A protein surface that mixes helices and loops poses two chemical problems at once: its nonpolar side chains must be covered, and any polar group that loses its water needs a new hydrogen-bond partner. The surface here belongs to a DUF4248 domain-containing protein from Bacteroidaceae, and the binder is a 116-residue nanobody.

Target sequence: MKKEEETFAIRTYDKAELASLYCPGREPGAALQNLYRWIRRIPRLTEELNATGYNKYRHCYLKQEVEIIVKYLGEP

Starting nanobody: EVQLVESGGGLVQPGRSLTLSCAASGFGIEFVTMGWYRQAPGKQRELVAAIRRESTKYADSVKGRFTISRDNAKNSIYLQMNSLRPEDTALYYCAAIFPALNLSYWGQGTQVTVSS

In silico complex, binder last:
Amino acid sequence: MKKEEETFAIRTYDKAELASLYCPGREPGAALQNLYRWIRRIPRLTEELNATGYNKYRHCYLKQEVEIIVKYLGEP
Amino acid sequence: EVQLVESGGGLVQPGRSLTLSCAASGFGIEFVTMGWYRQAPGKQRELVAAIRRESTKYADSVKGRFTISRDNAKNSIYLQMNSLRPEDTALYYCAAIFPALNLSYWGQGTQVTVSS
């Protein structure tokens, strides 16, 4: 029988949704601030993200943006 | 830009210990599945130990003798190898595995030889 939530999929996520996967048990706002901090700490991640035309005002990360985040931070 | 550099291999007598180190650059290792694999001549490469977050996994042949660990500050993993046996002789590789990206990175390997 396949476990339904052990496999992380590369797809579009709400930003808070992705952050909560990285920080289970944390309040979503706090998890999101952690994710923002981790992304900012890796300049190459930020550069690559911006090169896709990333819109920081959107409430989600698109599939391509999630791929980039995972490449630098690992899978939640 | 991504690099895994192993060190600590060598020639040791049976029953002795060695510690292998793997320094990663170009990505953060905390949420990555990091592992040690080994390949002896004429054999297939096999998993020795893996670590992800707080979870570890070991091949049955090394349980109780080998310990994998991670130091996030040094962006490094280690393999403490105790009670070494001749059958532990192999080229040991560090690996970083990203299953959802179908991607893996591998180091050059460090030789461990256990012989009288």

Every structure and outcome here is a computed estimate, and none is measured. Numbering runs sequentially along each chain and follows no antibody scheme.

At the start, the binder's CDR1 loop lies against target Y22, W38 and Y72, CDR2 reaches the target's terminal E75 and P76, and CDR3 covers target I10 and the helix bearing V70 and K71.

Round 1. Following F31Y and A100K, the complex is predicted to be far less stable than with the starting design. Binder F31 originally rests against target Y22, W38 and G74, and binder A100 against target I10 and E75. Both positions become more polar, but the variant has no reliable placement to show which change matters.

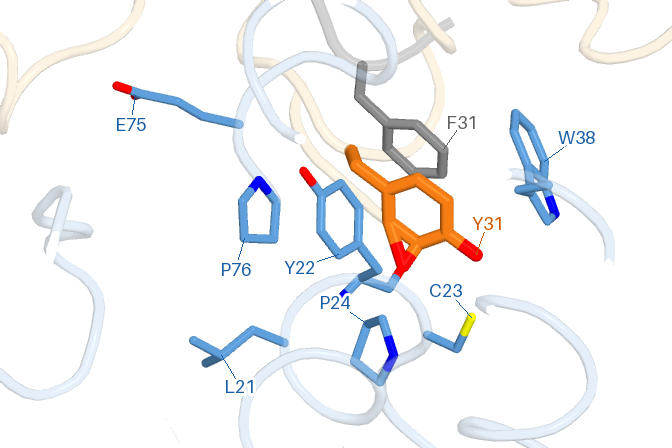
F31Y beside target Y22, W38 and E75, with the old side chain gray, the new one orange and target residues blue. Each close-up shows one of several predicted models, with close polar atoms joined by dashes; only those that persist from model to model count as bonds in the text.

Round 2. For G26M with R52F, the prediction is a large regression from the starting design. Binder G26 only grazes target Y72, whereas binder R52 hydrogen-bonds to the backbone of target E75 and P76. A phenyl ring cannot donate those bonds, a plausible cost, although the new geometry is uncertain.

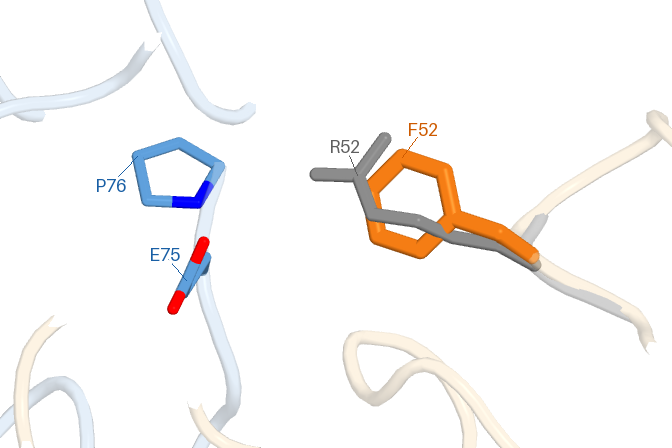
R52F overlaid on the earlier pose, near target E75 and P76.

Round 3. With F31M and R53K in place, the modelled target is engaged less well. Methionine replaces a rigid ring beside target Y22 and W38 with a flexible chain. Binder R53 merely brushes the target, so suspicion falls on position 31, but no dependable structure confirms this.

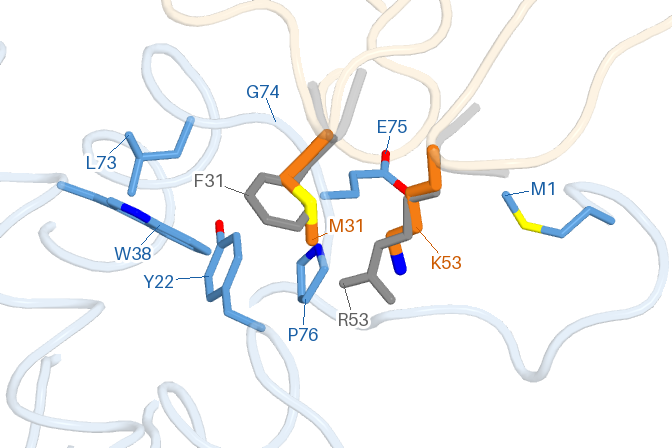
F31M and R53K with target Y22, W38 and P76.

Round 4. Modelling R52Y with F98R suggests far poorer binding. The binder gives up the arginine that bonds to the target's terminal backbone, and a positive charge replaces the ring lying on target K71 and G74. Either could hurt, and the resulting contacts cannot be assigned.

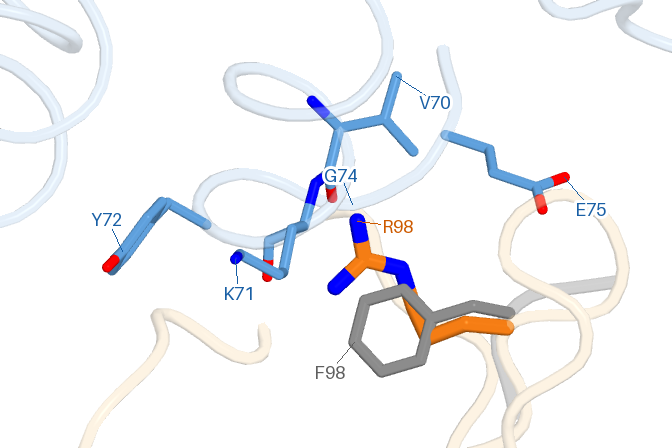
F98R overlaid on the earlier pose, near target K71 and G74.

Round 5. With F98Y and A100S, predicted binding comes out weaker. Each change adds a hydroxyl to a nonpolar side chain, one beside target K71 and the other beside target I10. Burying a hydroxyl without a partner is costly, though the model is too unsure to show that happening.

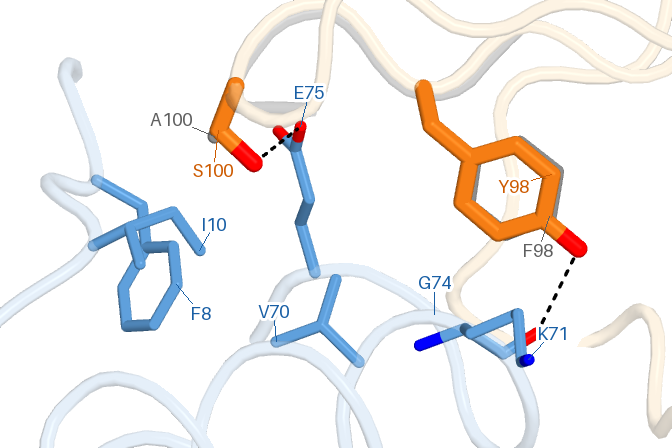
F98Y and A100S with target I10, K71 and E75.

Round 6. F31M with L101Y is predicted to be strongly unfavorable. Binder L101 sits among target I10, E67, V70 and K71, where a long, flat tyrosine may fit poorly. The variant finds no convincing position, and the loss of binder F31 could also contribute.

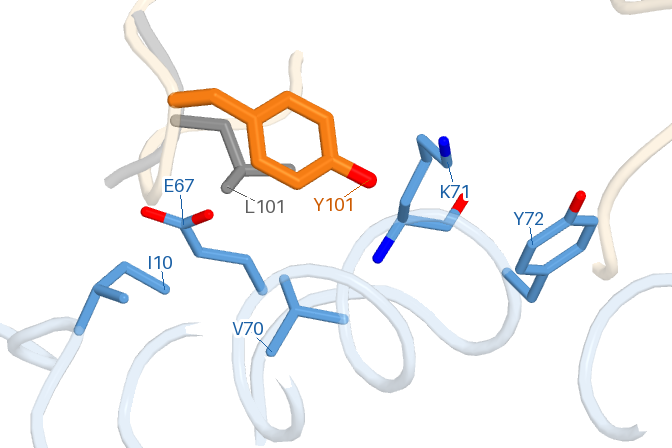
L101Y overlaid on the earlier pose, near target I10, E67, V70 and K71.

Round 7. Following P99K and L101K, the computed complex is far less stable. The binder loses a proline that touches target E75, and a charge replaces the leucine against target I10 and V70. That nonpolar patch probably suits lysine poorly, but the new arrangement is unresolved.

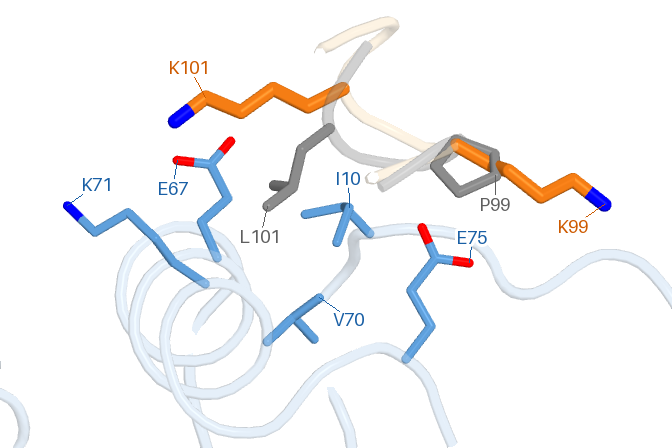
P99K and L101K overlaid on the earlier pose, near target I10, V70 and E75.

Round 8. For F27L with P99L, the prediction is a regression. Binder F27 lies against target Y72, and binder P99 against target E75. The leucines keep the hydrophobicity but give up an aromatic face and a backbone restraint. Without a trustworthy structure, the cause stays open.

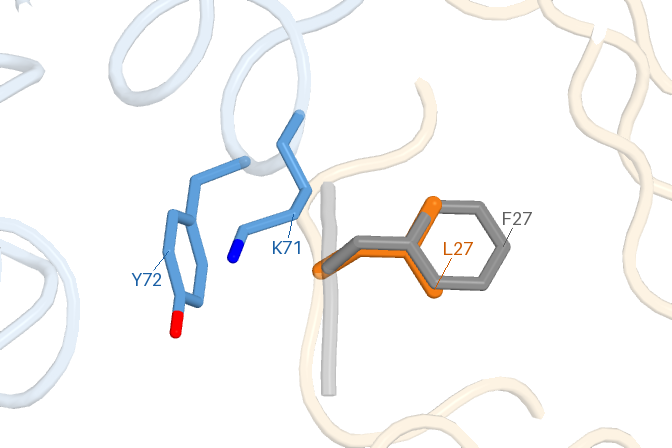
F27L beside target K71 and Y72.

Round 9. With F31N and R53W in place, predicted engagement is far worse. A small amide is probably a poor substitute for the ring against target Y22 and W38, while tryptophan adds bulk where the binder only skims target L21 and Y22. Neither new side chain can be located with confidence.

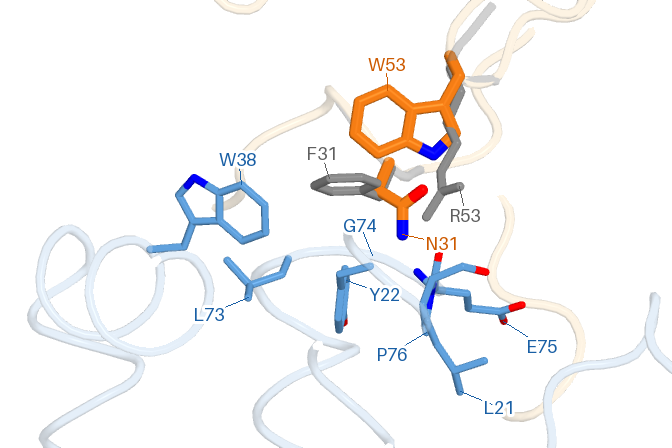
F31N and R53W overlaid on the earlier pose, near target L21, Y22 and W38.

Round 10. Modelling F31W with L101I suggests far poorer binding. The side chains that faced target W38 and V70 stay hydrophobic, but one grows and the other branches closer to the backbone. Shape may therefore matter at one or both sites, although no clear binding mode emerges.

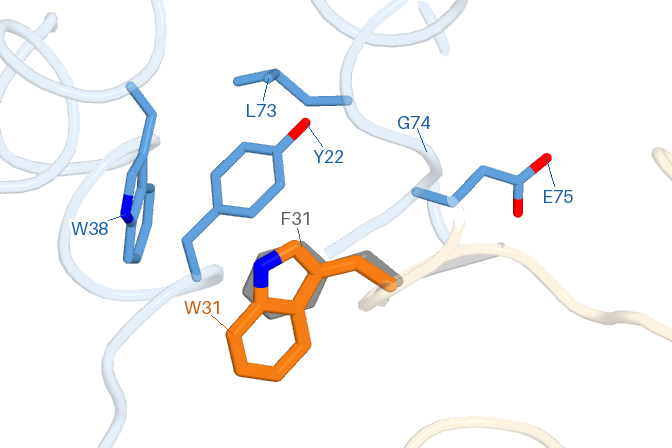
F31W overlaid on the earlier pose, near target Y22, W38 and G74.

Round 11. With A100L and L101H, computed binding comes out far weaker. Both original binder residues touch target I10. Leucine adds bulk, and histidine brings polar nitrogens to a position that faced target V70. The placement is unreliable, and the two effects cannot be separated.

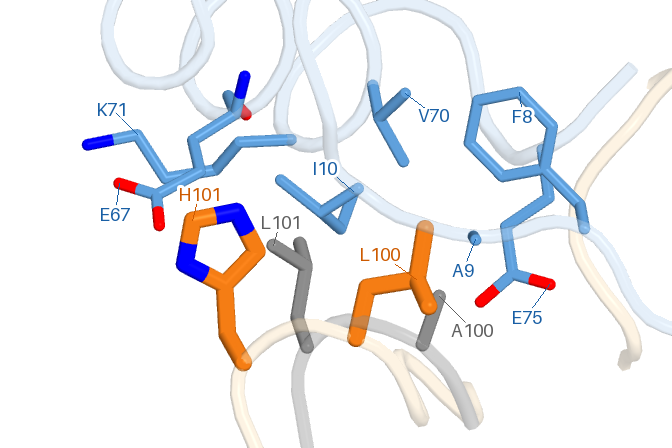
A100L and L101H overlaid on the earlier pose, near target F8, I10 and V70.

Round 12. F31Y with L101I is expected to be strongly unfavorable. An added hydroxyl near target Y22 and a shifted methyl near target V70 are modest alterations, yet the model cannot settle on a complex. The starting nanobody remains the best design so far.

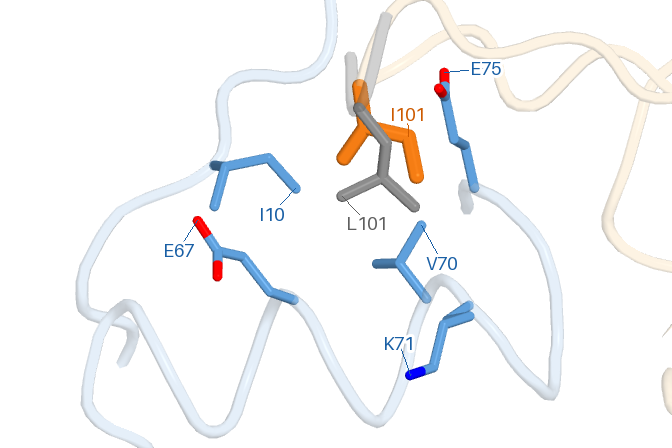
L101I overlaid on the earlier pose, near target I10, E67 and V70.

Round 13. Following F98W and A100L, the complex is predicted to be more stable. Where binder F98 lay on target K71 and G74, tryptophan covers target V70, K71 and E75 and hydrogen-bonds to the backbone of V70 and K71. Its indole supplies a donor that phenylalanine lacks.

Binder L100 keeps alanine's contacts and extends to target F8, while the backbone of binder L101 gains a hydrogen bond to target E75. Both changes are carried forward and share the credit. Since A100L is acceptable here, L101H is the likelier liability in round 11.

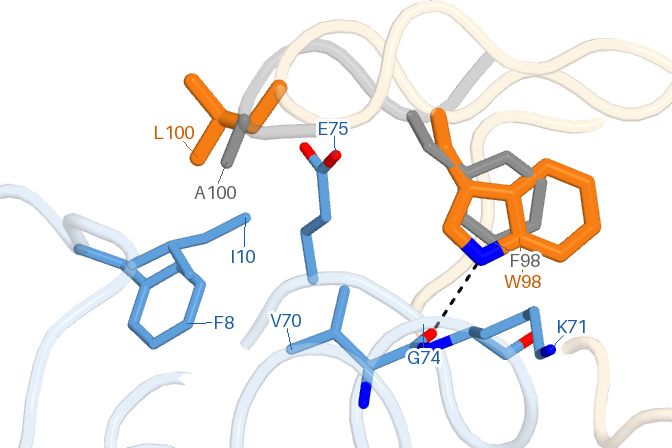
F98W and A100L with target F8, I10, V70 and K71.

Round 14. For G28E with P99H, the prediction is an improvement on the best design so far. Binder E28 keeps glycine's backbone hydrogen bond with target Y72 and adds packing against target I42 and L73, presumably through its methylene groups. Binder P99 has by now only a glancing contact with target E75, whereas histidine bonds to it through the backbone, plausibly using the amide hydrogen that proline lacks. Both changes are kept.

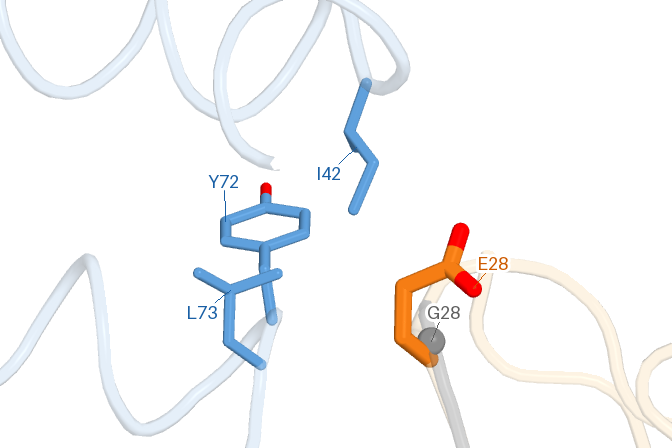
G28E beside target I42, Y72 and L73.

Round 15. With E28S and F31H in place, the modelled target is engaged less well than by the best design so far. Serine still touches target L73 but no longer reaches I42, and histidine loses packing against target W38 and E75. Both keep their backbone bonds, though binder L101 loses its own to target E75. Reduced surface coverage may explain the decline, and neither change is kept.

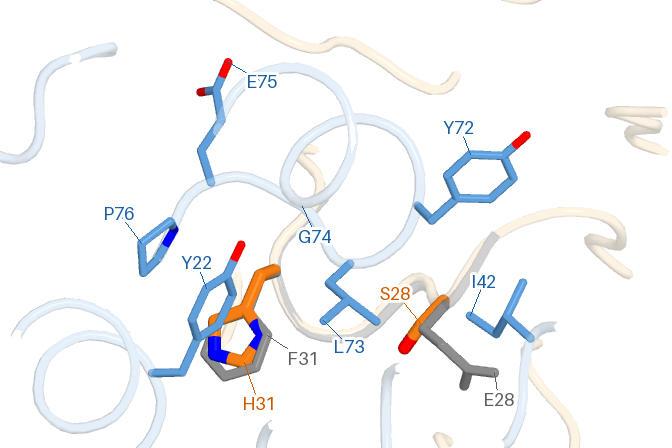
E28S and F31H with target Y22, I42 and L73.

Round 16. Modelling H99R with L100K suggests better binding. Binder R99 makes the same backbone bond to target E75 as histidine. Binder K100 preserves leucine's contacts with target F8, I10 and E75 and adds a salt bridge to target E6.

Lysine seems suited to crossing a nonpolar patch toward an acid, although its contribution is not isolated. Its presence in round 1 suggests that F31Y, or the different loop context, caused that setback. Both new changes are carried forward.

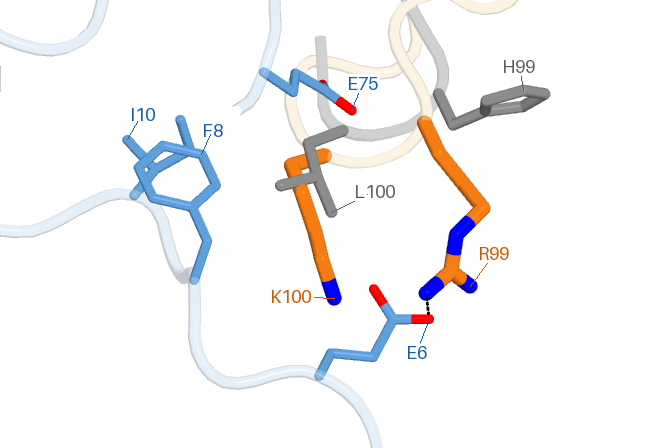
H99R and L100K with target E6, F8, I10 and E75.

Round 17. With F31Y and L101M, predicted binding comes out weaker than for the best design so far. Tyrosine gains a hydrogen bond to the backbone of target Y22 and packs against target E75 and P76, but leaves W38. Methionine loses leucine's contact with target K71. The gains apparently do not repay the lost packing, and both changes are dropped.

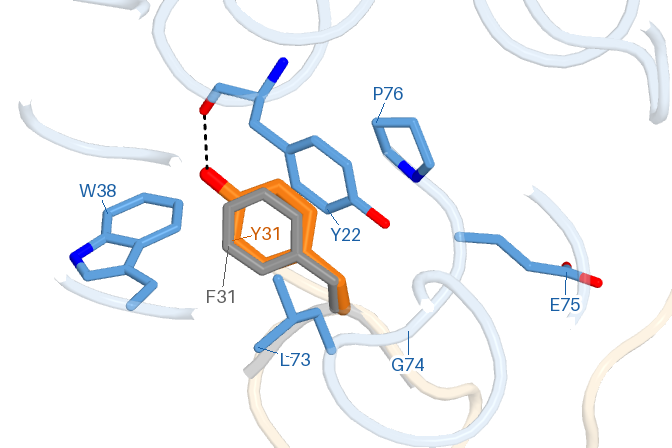
F31Y beside target Y22, W38, E75 and P76.

Round 18. R52K with W98F is predicted to be strongly unfavorable. Lysine bonds to the backbone of target E75 but misses P76, which arginine's forked head also reaches. Phenylalanine retains only the contact with target K71 and cannot bond to V70. Binder L101 also loses its backbone bond to target E75. Preserving charge and aromaticity appears insufficient, and neither change is kept.

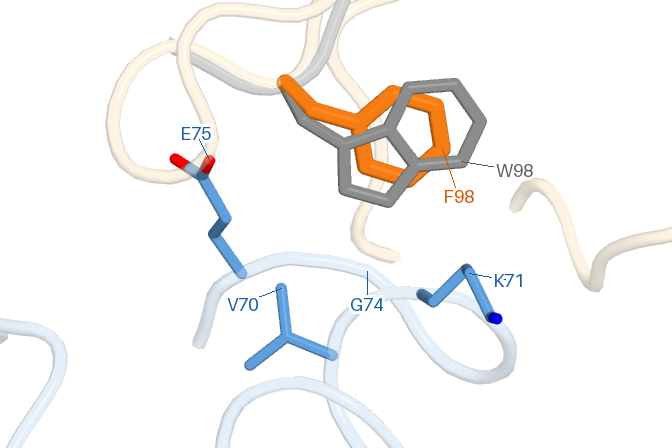
W98F beside target V70, K71 and E75.

Round 19. Following W98Y and L101R, the computed complex is far less stable. The binder loses the indole that bonds to target V70, and a charge replaces the leucine against target I10 and V70. Either could be responsible, since the new contacts cannot be trusted.

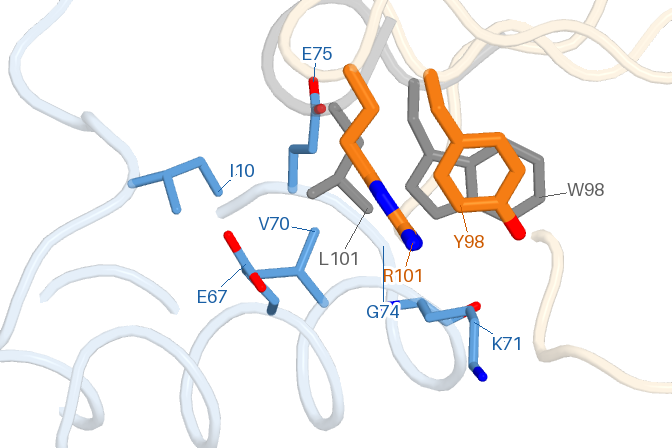
W98Y and L101R overlaid on the earlier pose, near target I10, V70 and K71.

The best design overall comes from round 16. It carries G28E, F98W, P99R and A100K, has a confidently modelled interface, and is predicted to bind far better than the starting nanobody.

Final sequence: EVQLVESGGGLVQPGRSLTLSCAASGFEIEFVTMGWYRQAPGKQRELVAAIRRESTKYADSVKGRFTISRDNAKNSIYLQMNSLRPEDTALYYCAAIWRKLNLSYWGQGTQVTVSS

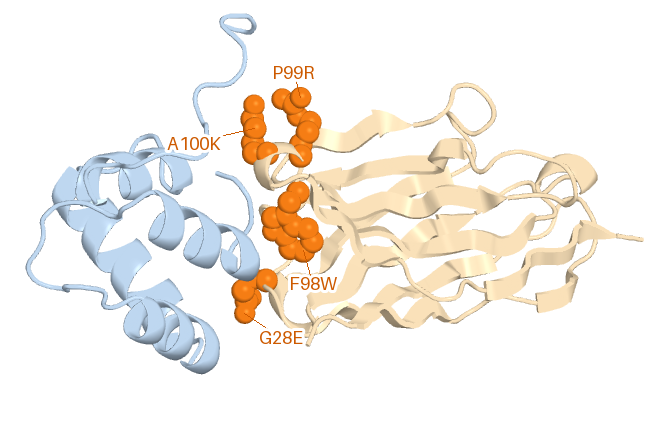
The whole final complex, with the target pale blue, the binder pale orange and side chains that differ from the start as orange spheres.

The predictions favor a binder that combines nonpolar packing with hydrogen bonds to the backbone near the target's C-terminus. Phenylalanine at binder position 31 covers target Y22 and W38, and leucine at 101 covers target I10 and V70. Binder R52 bonds to target E75 and P76, binder W98 bonds to target V70, and binder F27 rests on target Y72.

Around this core, they favor a binder side chain at 28 long enough to reach target I42, a residue at 99 whose backbone can bond to target E75, and lysine at 100 to meet target E6. They argue against replacing binder F31, R52 or L101, even with close relatives, and against shrinking W98. Every such variant is predicted to fare worse, although the changes always come in pairs, so each individual preference remains an inference.